# Fitting a nanobody to a helix and strand edge of Prp

A surface where a helix lies beside an exposed strand poses a mixed chemical problem. Backbone groups need hydrogen-bond partners, nonpolar side chains need cover, and charged groups are costly to strip of water. The target here, the bacterial ribosomal processing cysteine protease Prp, presented all three within one small patch.

Target sequence: MIRVEITRGRIKVNGHAGAGAKGSDPVCAAVSTLAWTLIYGISEVIGIEVTILREAKGELEAVWKNDNSREELVLVETVCGSLREIAKKNPKRIIMNDECAS

Starting nanobody (VHH) sequence: QVQLQESGGGLVQAGGSLRLSCAAAGRTESIFTMGWFRQAPGKEREFVGTMSRSGRLTYYADSVKGRFIISRDNAKNTVYLQMNSLKPEDTAVYYCAATEELRGFEPGDYYWGQGTQVTVSS

Here is the predicted structure of the unmutated complex.
Amino acid sequence: MIRVEITRGRIKVNGHAGAGAKGSDPVCAAVSTLAWTLIYGISEVIGIEVTILREAKGELEAVWKNDNSREELVLVETVCGSLREIAKKNPKRIIMNDECAS
Amino acid sequence: QVQLQESGGGLVQAGGSLRLSCAAAGRTESIFTMGWFRQAPGKEREFVGTMSRSGRLTYYADSVKGRFIISRDNAKNTVYLQMNSLKPEDTAVYYCAATEELRGFEPGDYYWGQGTQVTVSS
């Protein structure tokens, strides 16, 4: 079971393969890729400071200061929407808790 | 290849501060993330903290959060570790680390320096 929490300013993923693990699980790989895409986009593309709070086997948590920019909103909502679609197709594998949509 | 050289280690009283430096040489344009690990006698090398090239993605071990600060000077290909409020348990050999990726997954993903000794007396 993969738990995904995503809001503007925070992402937390539990139950995926962490650093050093090589997933043969397509669902786990897809969630991990989207999570790191978000982190990379926030820090390296948009230019908002990101702090990794936890990165361990099966755990990833990162935070950033939501600057209310359009760029941050677009990226967060894009990743959030993609994660929702994956979760809908894998209801026994993914629990999603998001506050992106009001 | 990339070569890493640490400096700034030494003996300091508990509660004191030290600043470590690590200069990178060689194929430095390929380095994306730099940081620090440490190894106390009889223990495994443990993560201390890392910072991306932009300085905007940071990660610190829980044991050093709020006390240690990583910074970079990309023009000099140098990463720093400001260590404040030092404790005897911070005594270790401190290793500079660098990787070509956003993050390292395994010890083999990093280039390593030779290490610098930090000793914190009570």
């Amino acid at each position: 079971m993969i738990r995904v929490e995503i809001t503007r300013g925070r992402i937390k993923v539990n139950g995926h393969a962490g650093a050093g693990a090589k997933g043969s699980d397509p669902v786990c790989a897809a969630v991990s890729t989207l999570a790191w895409t978000l982190i990379y986009g926030i820090s390296e593309v948009i230019g908002i400071e990101v702090t990794i709070l936890r990165e361990a086997k099966g755990e990833l948590e990162a935070v950033w200061k939501n600057d209310n920019s359009r760029e941050e909103l677009v990226l967060v909502e894009t990743v959030c929407g993609s994660l929702r679609e994956i979760a809908k197709k894998n209801p026994k594998r993914i629990i999603m808790n998001d506050e992106c949509a009001s | 290849q990339v070569q890493l050289q640490e400096s700034g280690g030494g003996l300091v009283q508990a509660g004191g501060s030290l600043r470590l430096s690590c200069a990178a040489a060689g194929r430095t344009e390929s380095i994306f993330t730099m940081g620090w690990f440490r190894q106390a006698p009889g223990k495994e090398r443990e993560f201390v903290g890392t910072m991306s090239r932009s300085g905007r993605l940071t990660y610190y071990a829980d044991s050093v959060k709020g006390r240690f600060i990583i910074s970079r000077d990309n023009a000099k290909n140098t990463v720093y570790l400001q260590m404040n409020s030092l404790k005897p348990e911070d005594t270790a050999v401190y290793y500079c680390a660098a990787t070509e990726e956003l993050r390292g997954f395994e010890p083999g993903d990093y280039y390593w320096g030779q290490g610098t000794q930090v000793t914190v007396s009570s």

Residues are numbered sequentially along each chain, rather than by an antibody convention. Every structure and outcome described here was computed, and none was measured.

The target's helix carried Trp36, Ile39, Tyr40, Ser43 and Glu44, and a loop led from it to a strand running from Val50 to Glu55. In the starting model, the nanobody laid its second complementarity-determining region (CDR2) along that strand, while CDR1 and CDR3 touched the helix. Each variant was made from the running best, initially the starting design, and compared with it.

## T58W

The CDR2 change T58W was predicted to weaken binding greatly. Binder Thr58 had formed backbone-to-backbone hydrogen bonds with target Val50 and Ile52, but with tryptophan there, no reliable pose emerged. Such bonds require the chains to lie close together, and the bulky indole may have prevented that approach. The change was dropped.

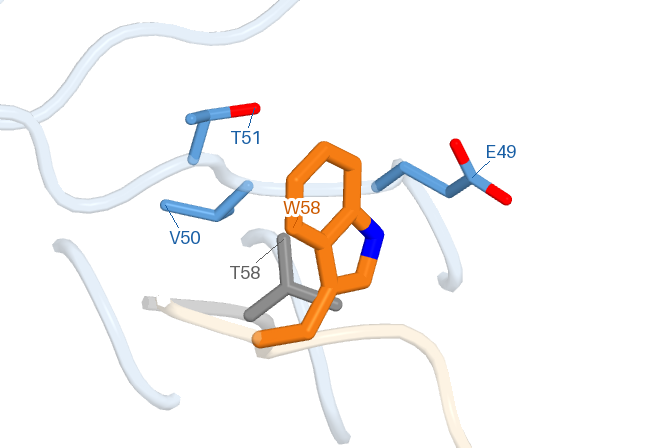
T58W is shown with the old side chain in gray, the new one in orange, and target Glu49, Val50 and Thr51 in blue. These views use one predicted model apiece and draw its polar contacts as dashes; the text follows the consensus of the predictions, so the two can differ.

## T58I

At the same position, T58I had a neutral predicted effect. Ile58 preserved the backbone bonds to target Val50 and Ile52 and also rested against Glu49. Isoleucine branches at the beta carbon as threonine does, a shape that suits strands, so shape probably mattered more than the hydroxyl. The running best kept Thr58.

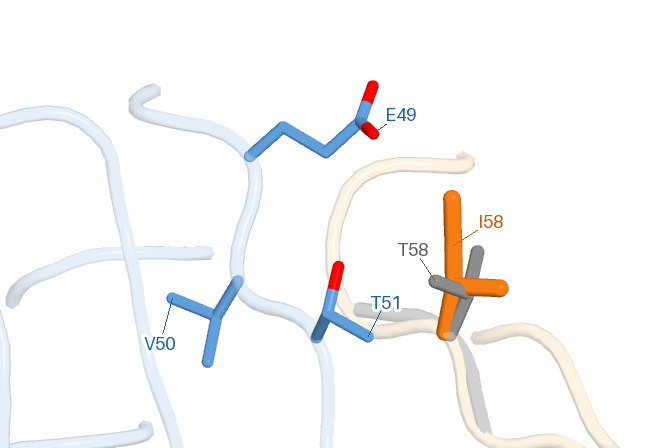
T58I is shown with target Glu49, Val50 and Thr51.

## Y59L

The Y59L variant was inferior by the score and was set aside. In CDR2, Tyr59 had lain against target Ile52, Arg54 and Glu55 and hydrogen-bonded to the Glu55 backbone. The leucine variant could not be placed with confidence. Leucine is nonpolar, but it probably could not replace the broad, flat face of the ring.

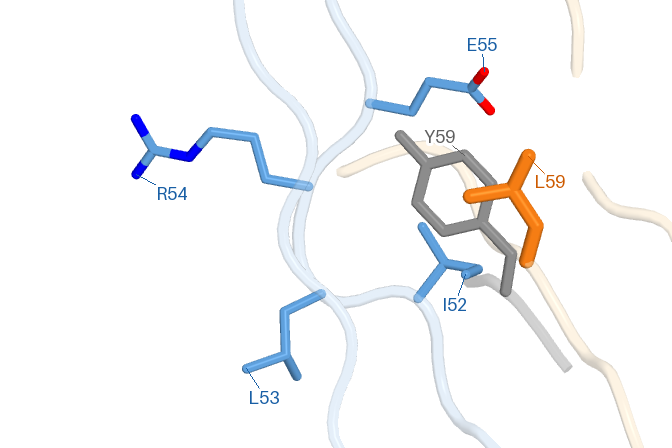
Y59L appears beside target Ile52, Leu53, Arg54 and Glu55.

## F32D and R56G

Together, F32D in CDR1 and R56G in CDR2 were expected to hurt severely. Binder Phe32 had touched target Glu44, while binder Arg56 had spread across target Ser43, Gly47, Ile48 and Glu49 and paired its backbone with Val50. The variant had no dependable pose and was discarded. Aspartate might have repelled Glu44, and glycine might have cost both packing and rigidity, but their effects could not be separated.

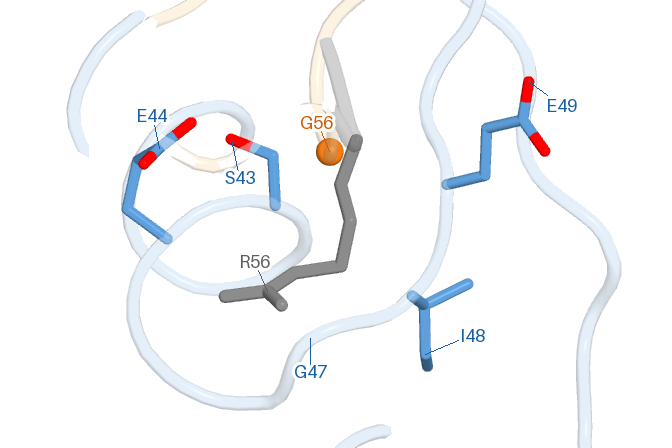
R56G is shown with target Ser43, Glu44, Gly47, Ile48 and Glu49.

## S52N

The CDR2 change S52N was predicted to leave binding about the same. Asn52 hydrogen-bonded to target Glu44 as serine had, consistent with both being neutral donors. Binder Arg56 also gained a salt bridge to Glu44, yet this brought no net advantage, and Ser52 stayed.

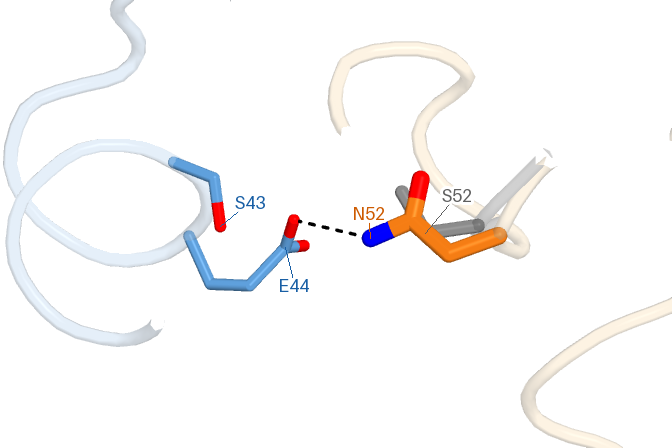
S52N appears with target Ser43 and Glu44.

## L57Y

For L57Y, the predicted effect was strongly negative. Leu57 of CDR2 had nestled among target Ile39, Val50 and Ile52, a nonpolar patch where helix met strand. With tyrosine, the binding geometry became uncertain. Its longer, rigid side chain and polar tip probably fitted this aliphatic niche poorly, and leucine was retained.

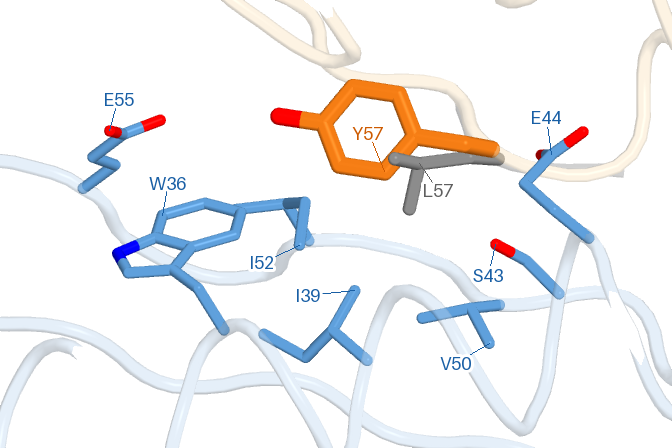
L57Y is shown among target residues including Ile39, Val50 and Ile52.

## Y59W and L102N

Combining Y59W in CDR2 with L102N in CDR3 was predicted to weaken binding. Binder Tyr59 had covered part of the target strand, and binder Leu102 had leaned on target Tyr40. No trustworthy pose remained. Tryptophan may have been too large, or asparagine too polar for its aromatic neighbor, but neither was tested alone. Both changes were dropped.

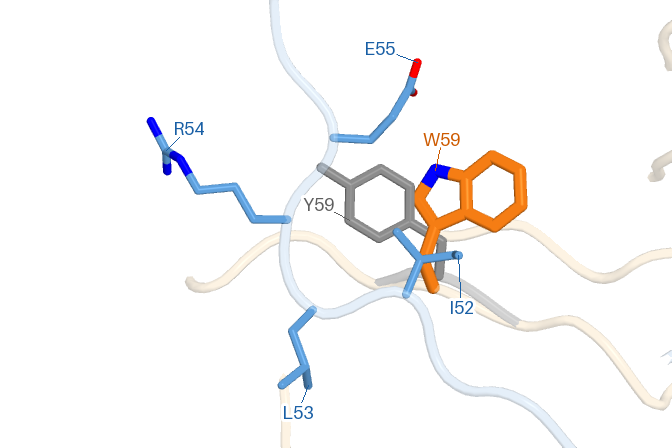
Y59W appears with target Ile52, Leu53, Arg54 and Glu55.

## R56P

The R56P variant was far inferior by the score and was rejected. Binder Arg56 had contacted the target loop and shared a backbone hydrogen bond with target Val50, whereas the proline variant found no convincing placement. Proline lacks an amide hydrogen and restricts the backbone, so it may have distorted the pairing as well as removing arginine's contacts.

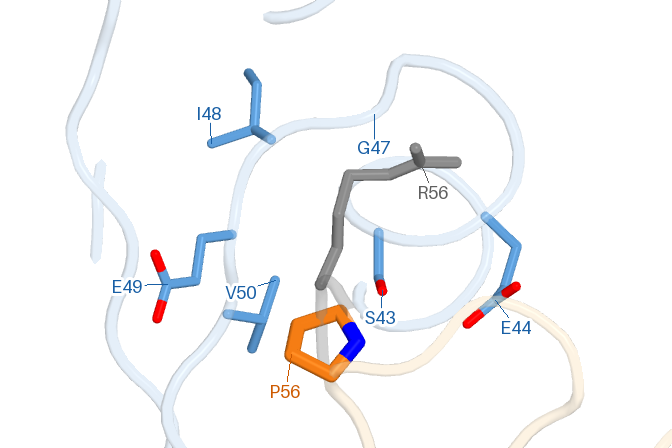
R56P is shown with target Ser43, Glu44 and Gly47 through Val50.

## R56T

R56T was expected to hurt, although less than proline at this position. Threonine can pair its backbone normally, yet this variant also lacked a reliable pose. That suggested a role for the arginine side chain itself, through its reach along the target loop or its positive charge near target Glu44 and Glu49. The binder kept Arg56.

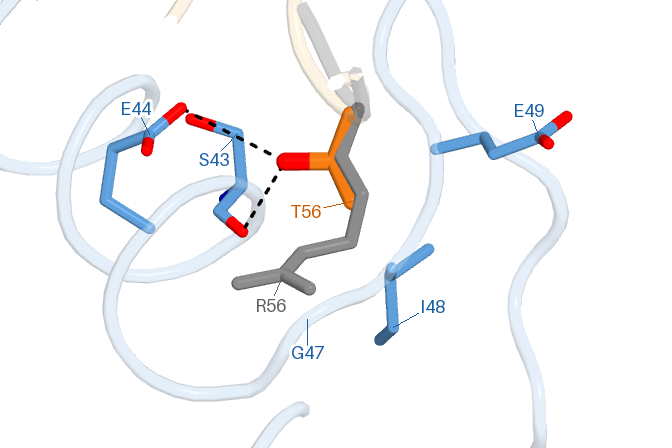
R56T appears with target Ser43, Glu44, Gly47, Ile48 and Glu49.

## S54K

In CDR2, S54K was predicted to weaken binding sharply. Ser54 had hydrogen-bonded to target Glu44, and the lysine variant could not be positioned reliably. Opposite charges attract, but a site within serine's short reach may leave no room for a long side chain. The starting design remained the running best.

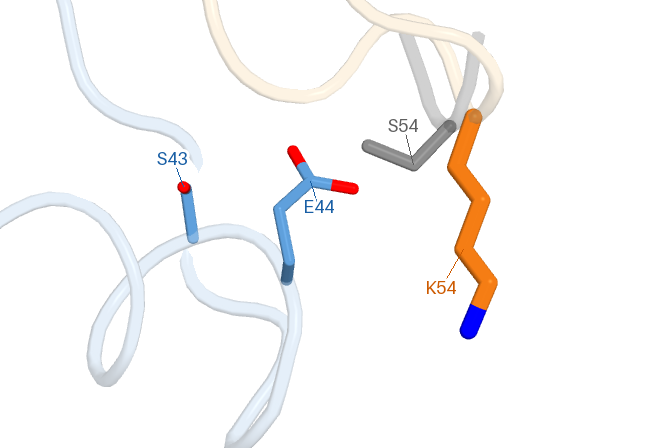
S54K is shown beside target Ser43 and Glu44.

## Y59F and T99S

The predicted effect of Y59F in CDR2 with T99S in CDR3 was positive, and this variant became the running best. Phe59 still lay against target Ile52 and Glu55, although this model lacked the Arg54 contact and the hydrogen bond to the Glu55 backbone. Binder position 99 had no lasting target contact before or after. The tyrosine hydroxyl thus appeared dispensable when the ring was kept, but the gain could not be assigned to either change alone.

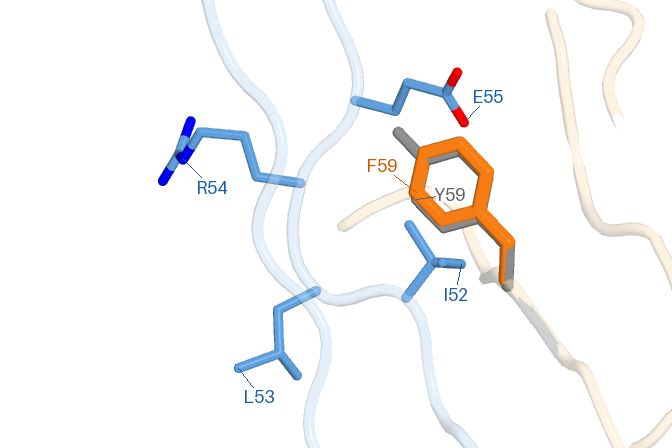
Y59F appears with target Ile52, Leu53, Arg54 and Glu55.

## G104V

The CDR3 change G104V was expected neither to help nor to hurt. Gly104 had made no consistent contact, and valine only grazed target Glu55. The loop apparently had room for a branched side chain but little use for it, so glycine stayed.

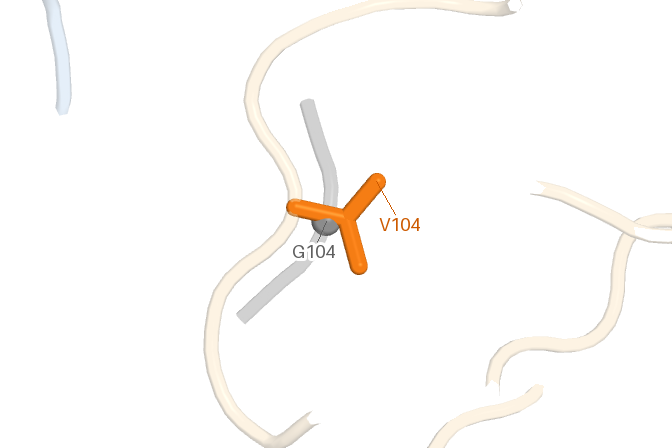
G104V is shown with no target residue close enough to draw.

## F105Y

The F105Y variant was level with the running best by the score and was not adopted. In the running best, Phe105 of CDR3 rested against target Trp36 and Glu55, whereas Tyr105 merely brushed Trp36. The contacts did not explain why this looser fit carried no evident cost.

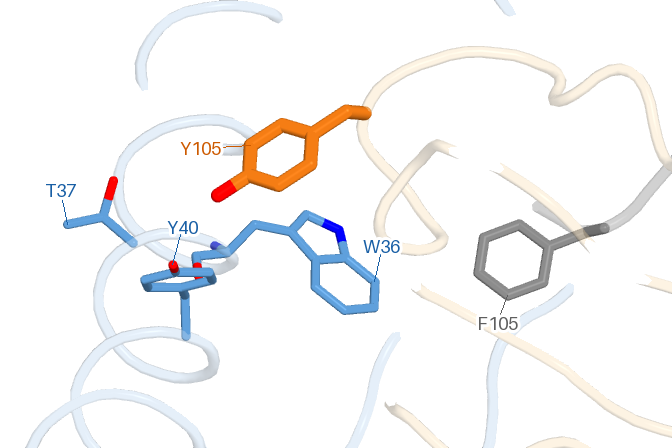
F105Y is shown with target Trp36, Thr37 and Tyr40, with the old binder laid onto the new pose.

## S52D

S52D had a strongly negative predicted effect and was discarded. Binder Ser52 had hydrogen-bonded to target Glu44, and the aspartate variant gave no credible pose. The earlier asparagine variant offered a useful comparison, since asparagine is nearly the same size and was tolerated. The likely cause was therefore chemical: aspartate replaced a hydrogen-bond donor with a negative charge next to the target's carboxylate.

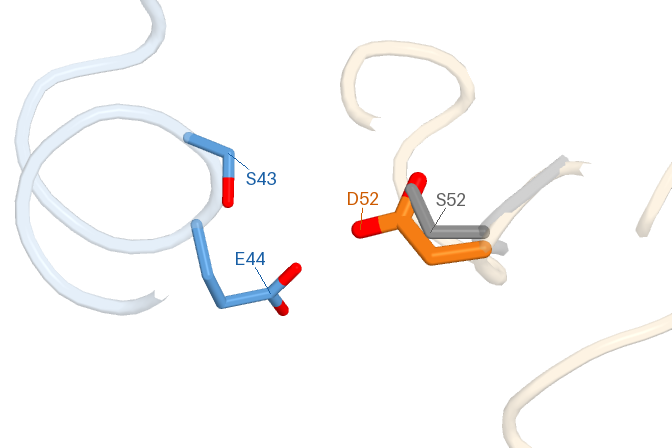
S52D appears beside target Ser43 and Glu44.

## L102I

The CDR3 change L102I was predicted to strengthen binding. Leu102 had contacted target Tyr40, while Ile102 reached Trp36 as well. The two isomers are similarly nonpolar, so moving the branch point probably improved the fit against the aromatic face of the helix. L102I joined Y59F and T99S in the running best.

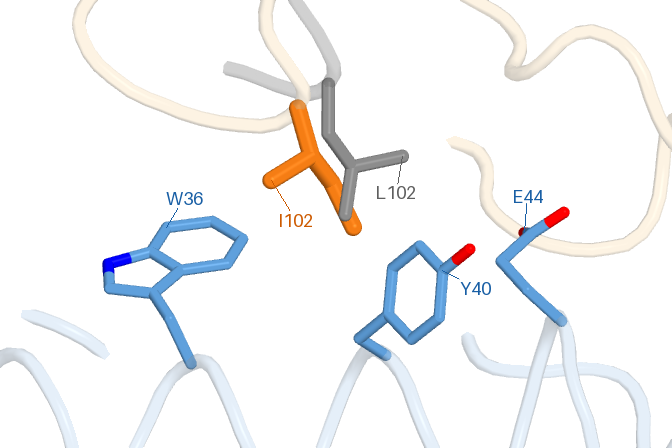
L102I is shown with target Trp36, Tyr40 and Glu44.

## G104V in the presence of Ile102

When G104V was tried on the new running best, its predicted effect was again neutral. This time glycine and valine alike made only glancing contact with target Glu55. The nearby isoleucine had apparently opened no new opportunity for valine, and the binder kept Gly104.

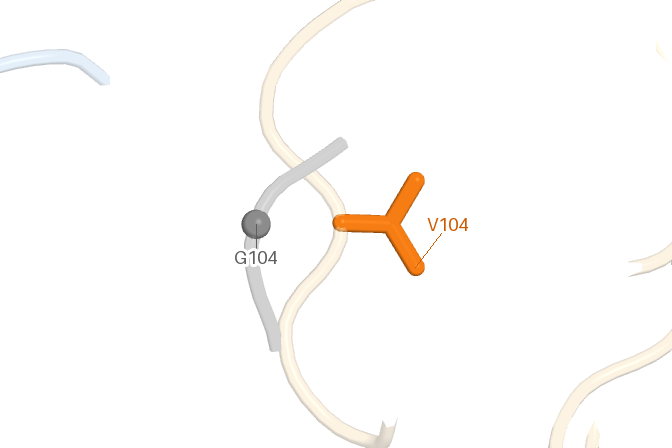
G104V appears with no target residue near enough to include.

## E106G

In CDR3, E106G was predicted to make little difference to binding. Neither glutamate nor glycine engaged the target steadily, which suggested that this negative charge mattered little to the interface. The change was not carried forward.

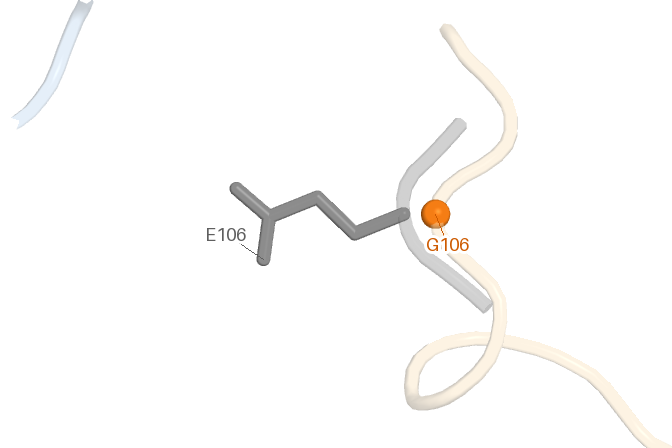
E106G is shown with no target residue within drawing range.

## Y110F

The Y110F variant was superior by the score and became the running best. This CDR3 position made no persistent target contact as either tyrosine or phenylalanine, so the contacts did not explain the gain. Removing the hydroxyl might have altered how the loop settled against the nanobody, but that remained conjecture.

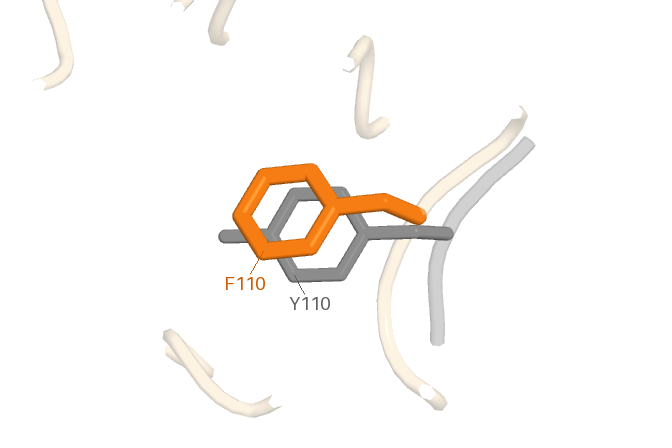
Y110F appears with no target residue close enough to draw.

## E29D

The CDR1 change E29D was expected to have no appreciable effect. It shortened the side chain while preserving its charge, and neither residue held a stable contact with the target. The running best kept Glu29.

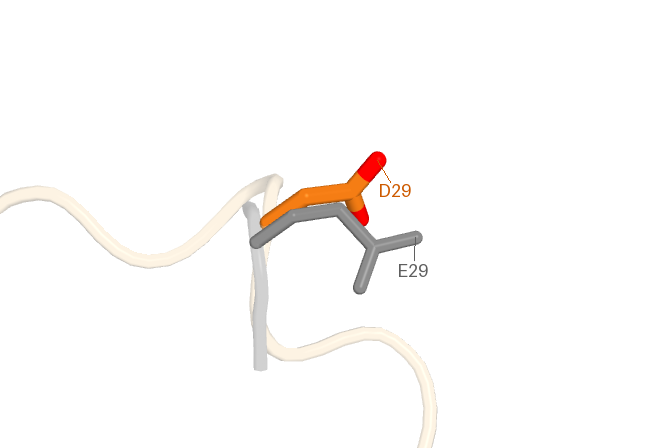
E29D is shown with no target residue near enough to include.

## The design carrying Y59F, T99S, L102I and Y110F

The overall best design combined these four conservative changes. It was far superior to the starting design by the score, and its interface was predicted with confidence.

Final sequence: QVQLQESGGGLVQAGGSLRLSCAAAGRTESIFTMGWFRQAPGKEREFVGTMSRSGRLTFYADSVKGRFIISRDNAKNTVYLQMNSLKPEDTAVYYCAASEEIRGFEPGDFYWGQGTQVTVSS

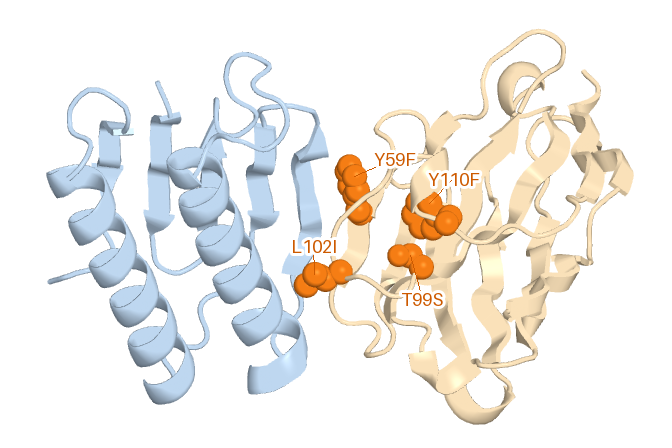
The whole final complex is shown with the target in pale blue, the binder in pale orange, and the side chains that differ from the start as orange spheres.

## What this target wanted from a binder

The predictions favored a CDR2 that paired its backbone with the target strand, through binder positions 56 and 58 and target Val50 and Ile52. Position 56 did best with arginine, which reached along the target loop, and position 58 accepted beta-branched threonine or isoleucine. Binder Leu57 suited the nonpolar patch of target Ile39, Val50 and Ile52. Position 59 favored a single aromatic ring, and in the final model Phe59 lay against target Ile52, Arg54 and Glu55.

On the helix, the predictions favored small, neutral hydrogen-bond donors facing target Glu44: serine or asparagine at binder position 52 and serine at 54. Target Trp36 and Tyr40 were best served by nonpolar cover, with isoleucine preferred to leucine at binder position 102. Binder Phe32, Arg103 and Phe105 completed that cover, and Arg103 also hydrogen-bonded to target Ser32. Away from the interface, most changes were neutral, although phenylalanine was preferred at binder position 110.

The predictions disfavored aspartate at binder position 52, lysine at 54, proline or threonine at 56, tyrosine at 57, tryptophan at 58 and leucine at 59. They also disfavored F32D with R56G and Y59W with L102N, each judged only as a pair. Overall, they favored preserving the size, charge and backbone pairing of CDR2 while making small adjustments to nonpolar shape.